Edits to a minibinder against urease accessory protein UreE

Target, UreE from Pseudomonadota: MLTISKLIPQGQGLAPVLLRRASTMELDWDVRQKSRFEATDSAGRQLGVFLPRGTVVRGGDVLVAEDGSLVKVDAAPQPVLRITPCSSHGTAFDLTRAAYHLGNRHVPIELKPDHLKIEPDHVLADMLRAMHLTVLAVNEPFEPENGAYATGGHAHDHDGEPEHVHGPGCQHAH

Starting binder: GGMSPRERRRYRALARRFEALEVALKRAEAVPGNSRRKVERVDRIERAIVATANAMIVLVLKNQ

Predicted structure:
């Protein structure tokens, strides 16, 4: 089984001639949030993915196999709730407010200027509709935001100490 | 970040080599039949393509 241990975010820096030879791999979010998994590419190859712990795979990322071959990741469509402002009286700030409440509930959220996405949840859908948001069940790619302290994403490690500064035993213990 | 001027020149030279090898492969594959000479030439070109691609990928990974 051919192995993959390296990832080039969004294929950045790769010449077009290399990308033309790449195979593809369609993966949903349940798989892409793992750093280790097995999957089959468009060429029918079974591949073992062993990325550094904490790595999240995004659609558009390019995986590098041990033989130097490239595999472009496509985010598979999956069931999600797409959340948009009410067409008649909604504003972009409605999405900001929704993201705040979803974040307080530790819900993975895809954040975009014109919409949010979450995984299907009847209770959250009712809450969002009560906030006057449009909520549609659709089958689309899902790219939720990393946590603020994620090592492989756009996280900012302000204090270098995971929750120890915000827990009972850190800053407040003094 | 990014490649040094020398690394960028090497990367561009490797990209040109890669394209030339793809042309050579297409021409070698177009020869009718499957003589030993043809099979060996195709195999040699394919290995050169892989080596060239790997050298380019190393430069990209080094400069992430």
């Amino acid at each position: 089984m051919l192995t993959i241990s390296k990832l080039i975010p969004q294929g950045q820096g790769l010449a077009p001639v290399l990308l033309r030879r790449a195979s593809t791999m369609e993966l949903d979010w349940d798989v892409r949030q793992k750093s280790r998994f097995e999957a089959t590419d468009s060429a029918g190859r079974q591949l073992g993915v062993f990325l550094p712990r904490g790595t999240v795979v995004r659609g558009g990322d390019v995986l590098v196999a041990e033989d130097g071959s490239l595999v472009k990741v496509d985010a598979a469509p999956q069931p999600v709730l797409r959340i948009t402002p009410c067409s008649s009286h909604g504003t972009a700030f409605d999405l900001t407010r929704a993201a705040y409440h979803l974040g307080n509930r530790h819900v993975p959220i895809e954040l975009k200027p014109d919409h949010l996405k979450i995984e299907p949840d009847h209770v959250l859908a009712d809450m969002l509709r009560a906030m006057h948001l449009t909520v549609l069940a659709v089958n689309e790619p899902f790219e939720p935001e990393n946590g603020a302290y994620a090592t492989g994403g756009h996280a900012h490690d302000h204090d270098g100490e995971p929750e120890h500064v915000h827990g009972p035993g850190c800053q407040h213990a003094h | 970040g990014g490649m040094s001027p020398r690394e960028r020149r090497r990367y561009r030279a490797l990209a040109r080599r890669f394209e030339a090898l793809e042309v050579a492969l297409k021409r070698a594959e177009a020869v009718p039949g499957n003589s030993r000479r043809k099979v060996e030439r195709v195999d040699r070109i394919e290995r050169a393509i892989v080596a060239t691609a790997n050298a380019m990928i190393v430069l990209v990974l080094k400069n992430q």

All structures and binding outcomes here were predicted by computer, not measured.

Design 1. The starting binder, as the first parent, received Arg12→Asn and Val23→Ala in helix 1 and Arg36→Pro in helix 2. None of the old residues touched the target consistently. The edits were predicted to be harmless, but were not kept. The new residues also lay outside the interface, which probably explained their neutrality.

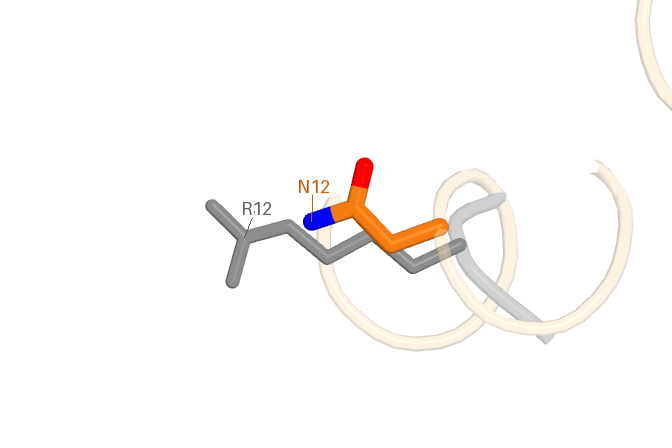
Arg12→Asn, with the old side chain gray and the new one orange; target residues, blue in other close-ups, are too distant to draw. The close-ups each come from a single predicted structure, whose polar contacts are dashed; some don't hold up in repeat predictions, and the text doesn't count them.

Design 2. Phe18→Tyr, Leu61→Trp and Gln64→Tyr were combined. Phe18 in helix 1 had rested against target Val17, Leu18 and Arg21, and Leu61 in helix 2 against target Lys6 and Ile8. The terminal Gln64 had grazed target Ile8, Pro9 and Gln12. A large predicted loss followed. The binder could not be placed reliably, so no contacts were available to explain it.

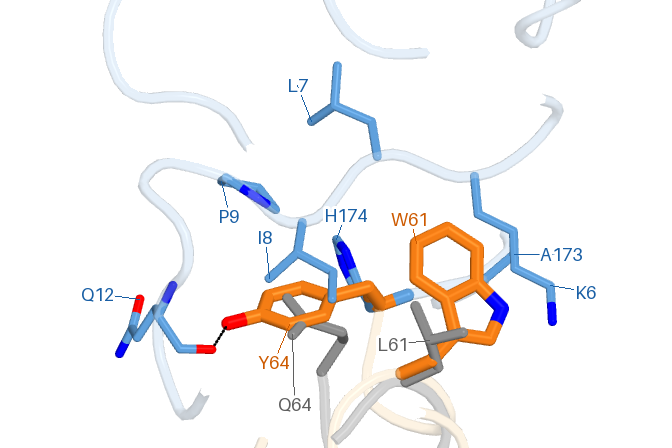
Gln64→Tyr and Leu61→Trp near target Lys6, Ile8, Pro9 and Gln12.

Design 3. Tyr11→Phe altered a helix 1 residue that lay against target Ala15 and hydrogen-bonded to the target backbone at Gly13 and Ala15. The edit was predicted to be very harmful. No dependable binding arrangement emerged, suggesting that the hydroxyl, which phenylalanine lacks, had anchored the binder to this loop.

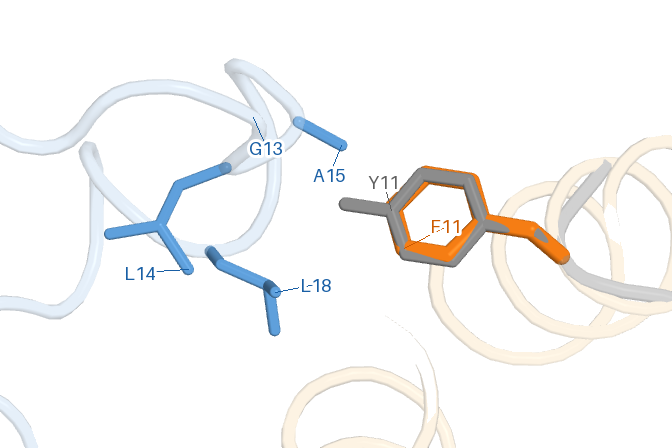
Tyr11→Phe laid onto the parent's pose, with target Gly13, Leu14, Ala15 and Leu18.

Design 4. Ala53→Arg lengthened a helix 2 side chain that had only brushed target Leu18. It gave a large predicted gain and became the parent. Arg53 lay along target Leu18, Gly68 and Ser69 and hydrogen-bonded to the target backbone at Asp67 and Gly68. Its reach and hydrogen-bond donors probably suited this turn. Binder Glu19 also gained a salt bridge to target Arg20, and binder Glu22 settled against target Arg21.

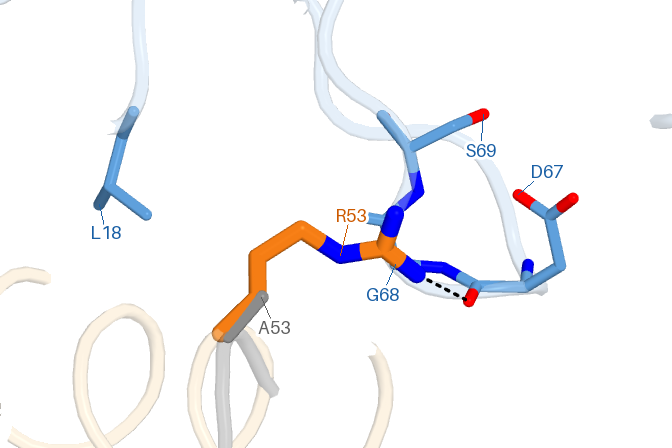
Ala53→Arg with target Leu18, Asp67, Gly68 and Ser69.

Design 5. Glu22→Asp shortened the helix 1 acid that both leaned on target Arg21 and formed a salt bridge with it. Predicted binding was essentially unchanged, and the parent stayed. Asp22 kept only the salt bridge, so charge seemed to matter more than length.

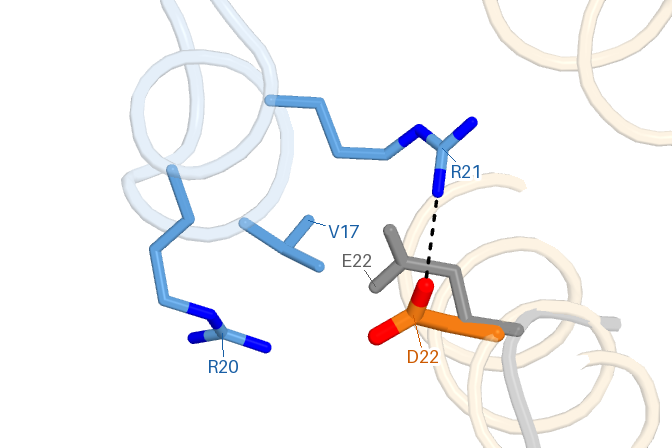
Glu22→Asp with target Val17, Arg20 and Arg21.

Design 6. Tyr11→Phe was repeated on the Arg53 parent, where Tyr11 still hydrogen-bonded to target Gly13 and Ala15. The predicted loss was large. Phe11 remained against target Ala15 but made neither bond, implying that the ring alone was insufficient even with Arg53 present.

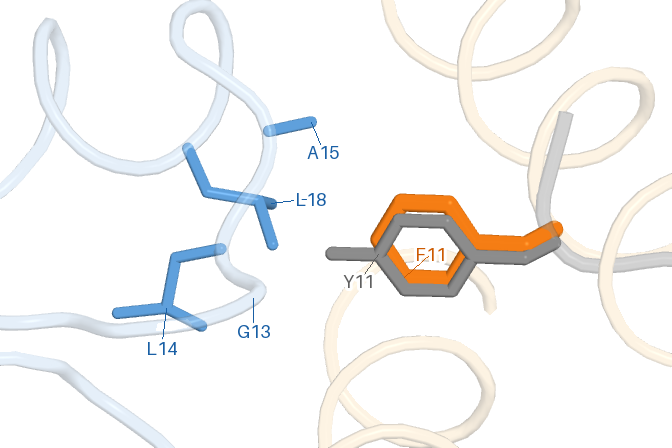
Tyr11→Phe with target Gly13, Leu14, Ala15 and Leu18.

Design 7. Helix 2 received Ile49→Met, Asn54→Leu and Met56→Phe. Ile49 had skimmed target Arg21, Asn54 had grazed target Asp67 and Gly68, and Met56 had rested on target Leu18. Together the edits were predicted to be very harmful. Met49 stayed peripheral, Leu54 met target Gly68, and Phe56 covered target Leu14, Ala15 and Leu18. Binder Tyr11 lost its hold on target Ala15, perhaps crowded by the new ring, and binder Glu19 lost its salt bridge.

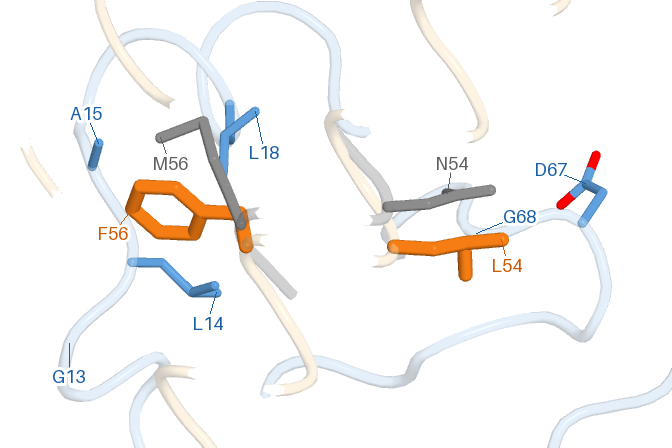
Met56→Phe and Asn54→Leu near target Leu14, Ala15, Leu18 and Gly68.

Design 8. The edits were Glu19→Trp, Leu25→Asp and Leu61→Glu. Glu19 had contacted target Val17 and Arg20, Leu25 had brushed target Arg21, and Leu61 had lain against target Lys6 and Ile8. The result was a large predicted loss. Trp19 kept only target Val17, Asp25 made no lasting contact, and binder Phe18 left target Arg21. Glu61 formed a salt bridge with target Lys6 but lost target Ile8, possibly a poor trade for nonpolar packing, although no edit was isolated.

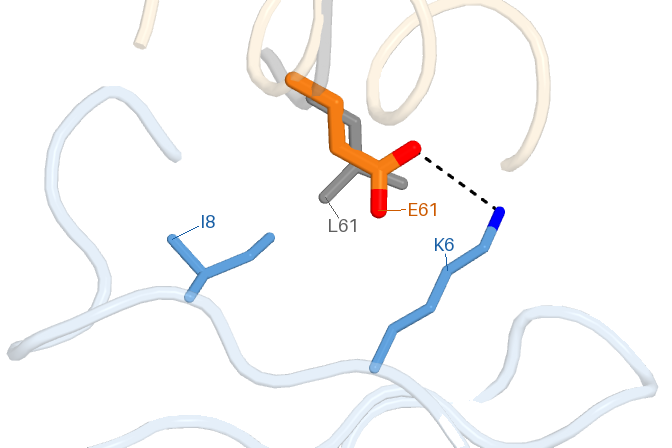
Leu61→Glu with target Lys6 and Ile8.

Design 9. Arg53→Ser replaced the side chain spanning target Leu18 and the target's Asp67–Ser69 turn. This was predicted to be harmful. Ser53 scarcely reached target Leu18 and appeared too short for the backbone hydrogen bonds. Binder Ile57 also lost target Val64 and Gly68, suggesting that arginine had helped to seat the helix.

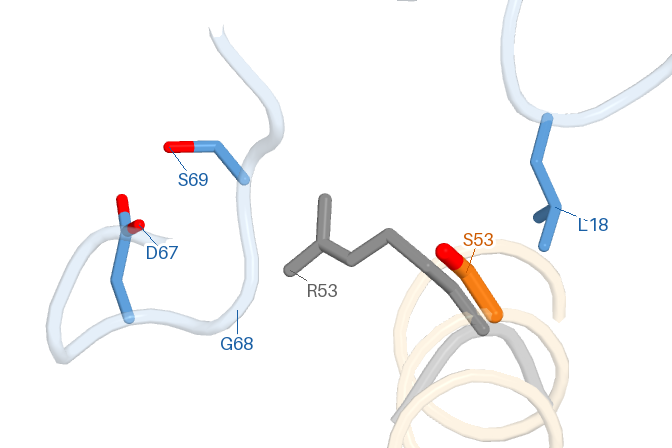
Arg53→Ser with target Leu18, Asp67, Gly68 and Ser69.

Design 10. Gln64→Val changed the binder's last residue, which had lightly touched target Ile8, Pro9 and Gln12. A predicted loss resulted. Val64 packed against target Pro9, so the contacts offered no clear explanation.

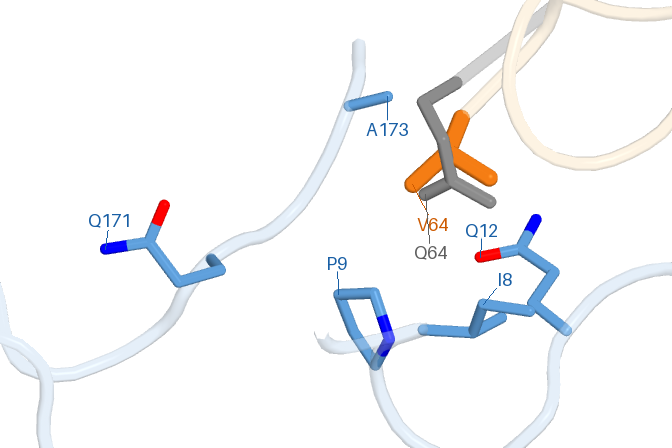
Gln64→Val near target Ile8, Pro9 and Gln12.

Design 11. Ala15→Thr, Glu22→Asp and Ile57→Val were made together. Binder Ala15 had grazed target Ala15 and Val17, Glu22 had paired with target Arg21, and Ile57 had covered target Val64, Gly68 and Leu70. The set was predicted to be helpful, and this design became the parent. Thr15 remained marginal, Asp22 kept the salt bridge, and Val57 retained target Val64 and Leu70, while binder Glu19 lost its bridge to target Arg20. Glu22→Asp alone had been neutral, hinting at the other edits, but the contacts did not explain the gain.

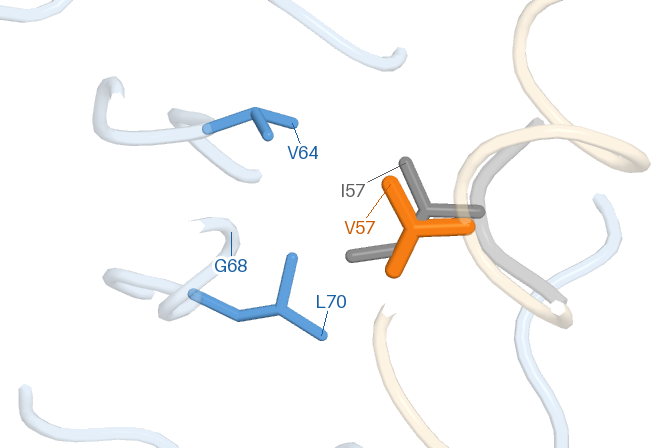
Ile57→Val with target Val64, Gly68 and Leu70.

Design 12. Phe18→Tyr added a hydroxyl to the ring lying on target Val17, Leu18 and Arg21. It was predicted to be harmless, and the parent was retained. Tyr18 kept all three contacts and hydrogen-bonded to target Arg21, perhaps merely replacing a bond to water. This tolerance cast suspicion on the other two edits of design 2.

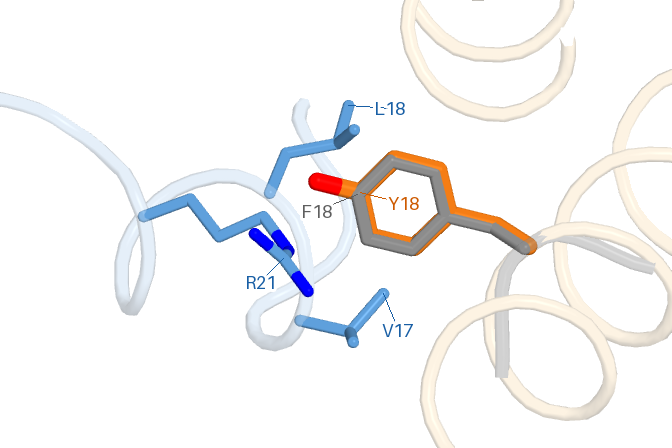
Phe18→Tyr with target Val17, Leu18 and Arg21.

Design 13. This design carried Glu19→Tyr, Arg53→Thr and Met56→Tyr. Glu19 had touched target Val17, the other two had shared target Leu18, and Arg53 had also bonded to the target's turn. The predicted loss was large. Tyr19 made no stable contact, and Thr53 met target Leu18 and Leu70 without the backbone bonds, although binder Asn54 gained one to target Gly68. Tyr56 lay on target Ala15 and Leu18, while binder Tyr11 lost target Ala15. Both hydrogen-bonding anchors thus appeared compromised.

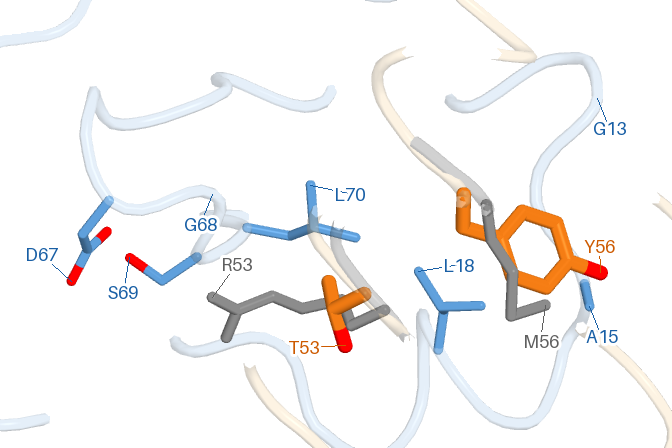
Arg53→Thr and Met56→Tyr near target Ala15, Leu18, Asp67, Gly68 and Leu70.

Design 14. Helix 1 received Phe18→Tyr, Val23→Ala and Lys26→Asp. Of the old residues, only Phe18 had steadily engaged the target, at Val17, Leu18 and Arg21. The predicted effect was neutral, and the edits were not kept. Asp26 formed salt bridges with target Arg20 and Arg21, and binder Asp22 added one to target Arg20. Ala23 stayed clear. Binder Tyr18 and Ile49 did not pack against target Arg21, which may have offset the new charge pairs.

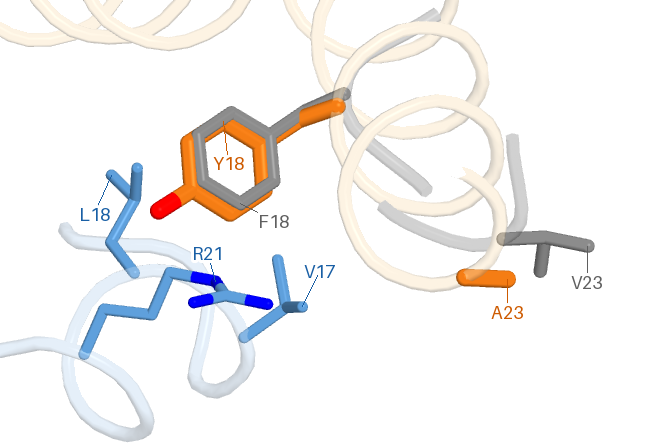
Phe18→Tyr and Val23→Ala with target Val17, Leu18 and Arg21.

Design 15. Ile45→Leu changed a helix 2 residue with no persistent target contact. Neither gain nor loss was predicted, and the parent stood. Leu45 likewise stayed off the target, where so conservative an exchange presumably mattered little.

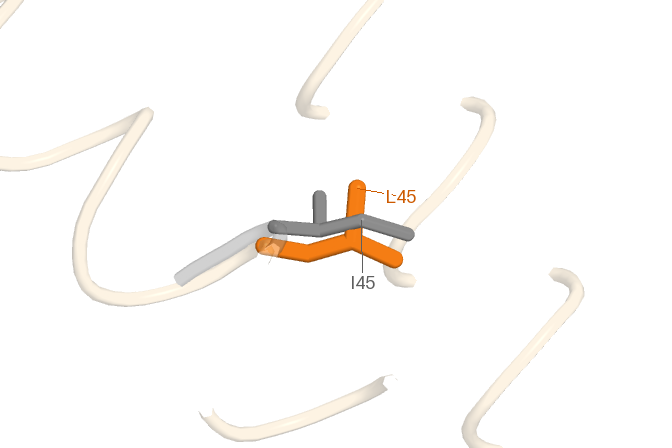
Ile45→Leu, with no target residue near enough to draw.

Design 16. Phe18→Met, Met56→Tyr and Leu61→Val were combined. Phe18 had covered target Val17, Leu18 and Arg21, Met56 had touched target Leu18, and Leu61 target Ile8. The combination was predicted to be very harmful. Val61 contacted target Lys6 and Ile8, but binder Met18 and Asp22 both lost target Arg21. Tyr56 hydrogen-bonded to the target backbone at Gly13 and Ala15, while binder Tyr11 again lost target Ala15. This suggested competition for one loop, although position 56 was never edited alone.

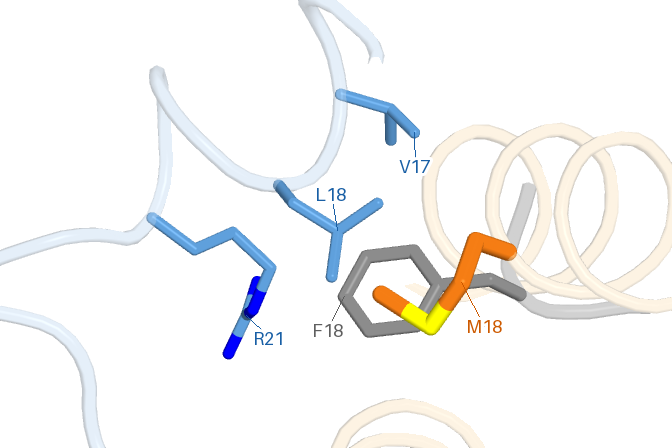
Phe18→Met with target Val17, Leu18 and Arg21.

Design 17. The edits were Asp22→Met, Val57→Ile and Val60→Leu. Asp22 had paired with target Arg21, Val57 had rested on target Val64 and Leu70, and Val60 on target Ile8, Gly13 and Leu14. A large predicted loss followed. Met22 touched target Arg21 without a salt bridge, Ile57 regained target Gly68, and Leu60 kept valine's partners. Because earlier parents had carried Ile57, the missing charge or added bulk at position 60 seemed likelier causes.

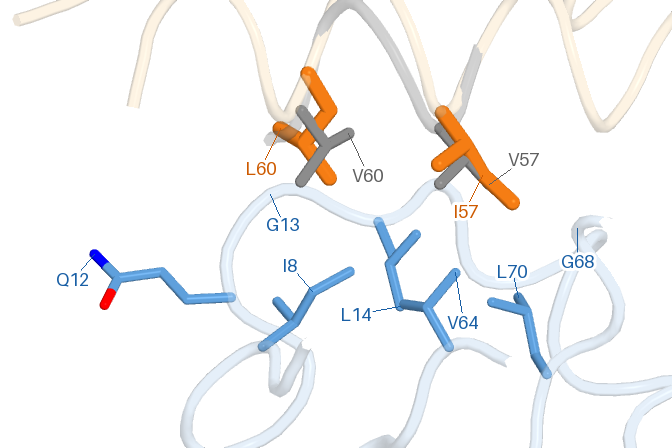
Val60→Leu and Val57→Ile near target Ile8, Gly13, Leu14, Val64 and Leu70.

Design 11 was the best overall, carrying Ala15→Thr, Glu22→Asp, Ala53→Arg and Ile57→Val, with a large predicted gain over the start and a confidently modelled interface.

Final binder: GGMSPRERRRYRALTRRFEALDVALKRAEAVPGNSRRKVERVDRIERAIVATRNAMVVLVLKNQ

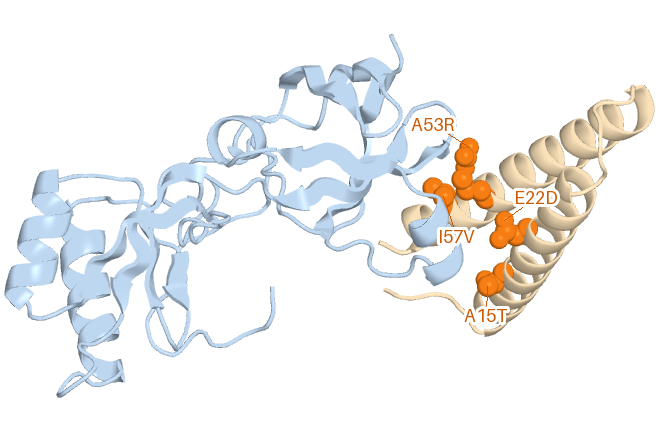
The final complex, with the target pale blue, the binder pale orange and side chains differing from the start as orange spheres.

The predictions favored two binder anchors to the target backbone, each supported by single edits: Tyr11, reaching target Gly13 and Ala15, and Arg53, reaching target Asp67 and Gly68. Around them, the favored designs had Phe or Tyr at position 18 against the target's Val17–Arg21 helix, and Asp or Glu at 22 facing target Arg21. Moderately sized nonpolar binder residues (Met56, Val57, Val60 and Leu61) covered target Ile8, Leu14, Leu18, Val64 and Leu70. The predictions disfavored removing the Tyr11 hydroxyl, shortening Arg53 or ending the binder with valine. Combined edits argued, less certainly, against aromatic rings at binder position 56, methionine at 18 or 22, leucine at 60, and tryptophan or glutamate at 61.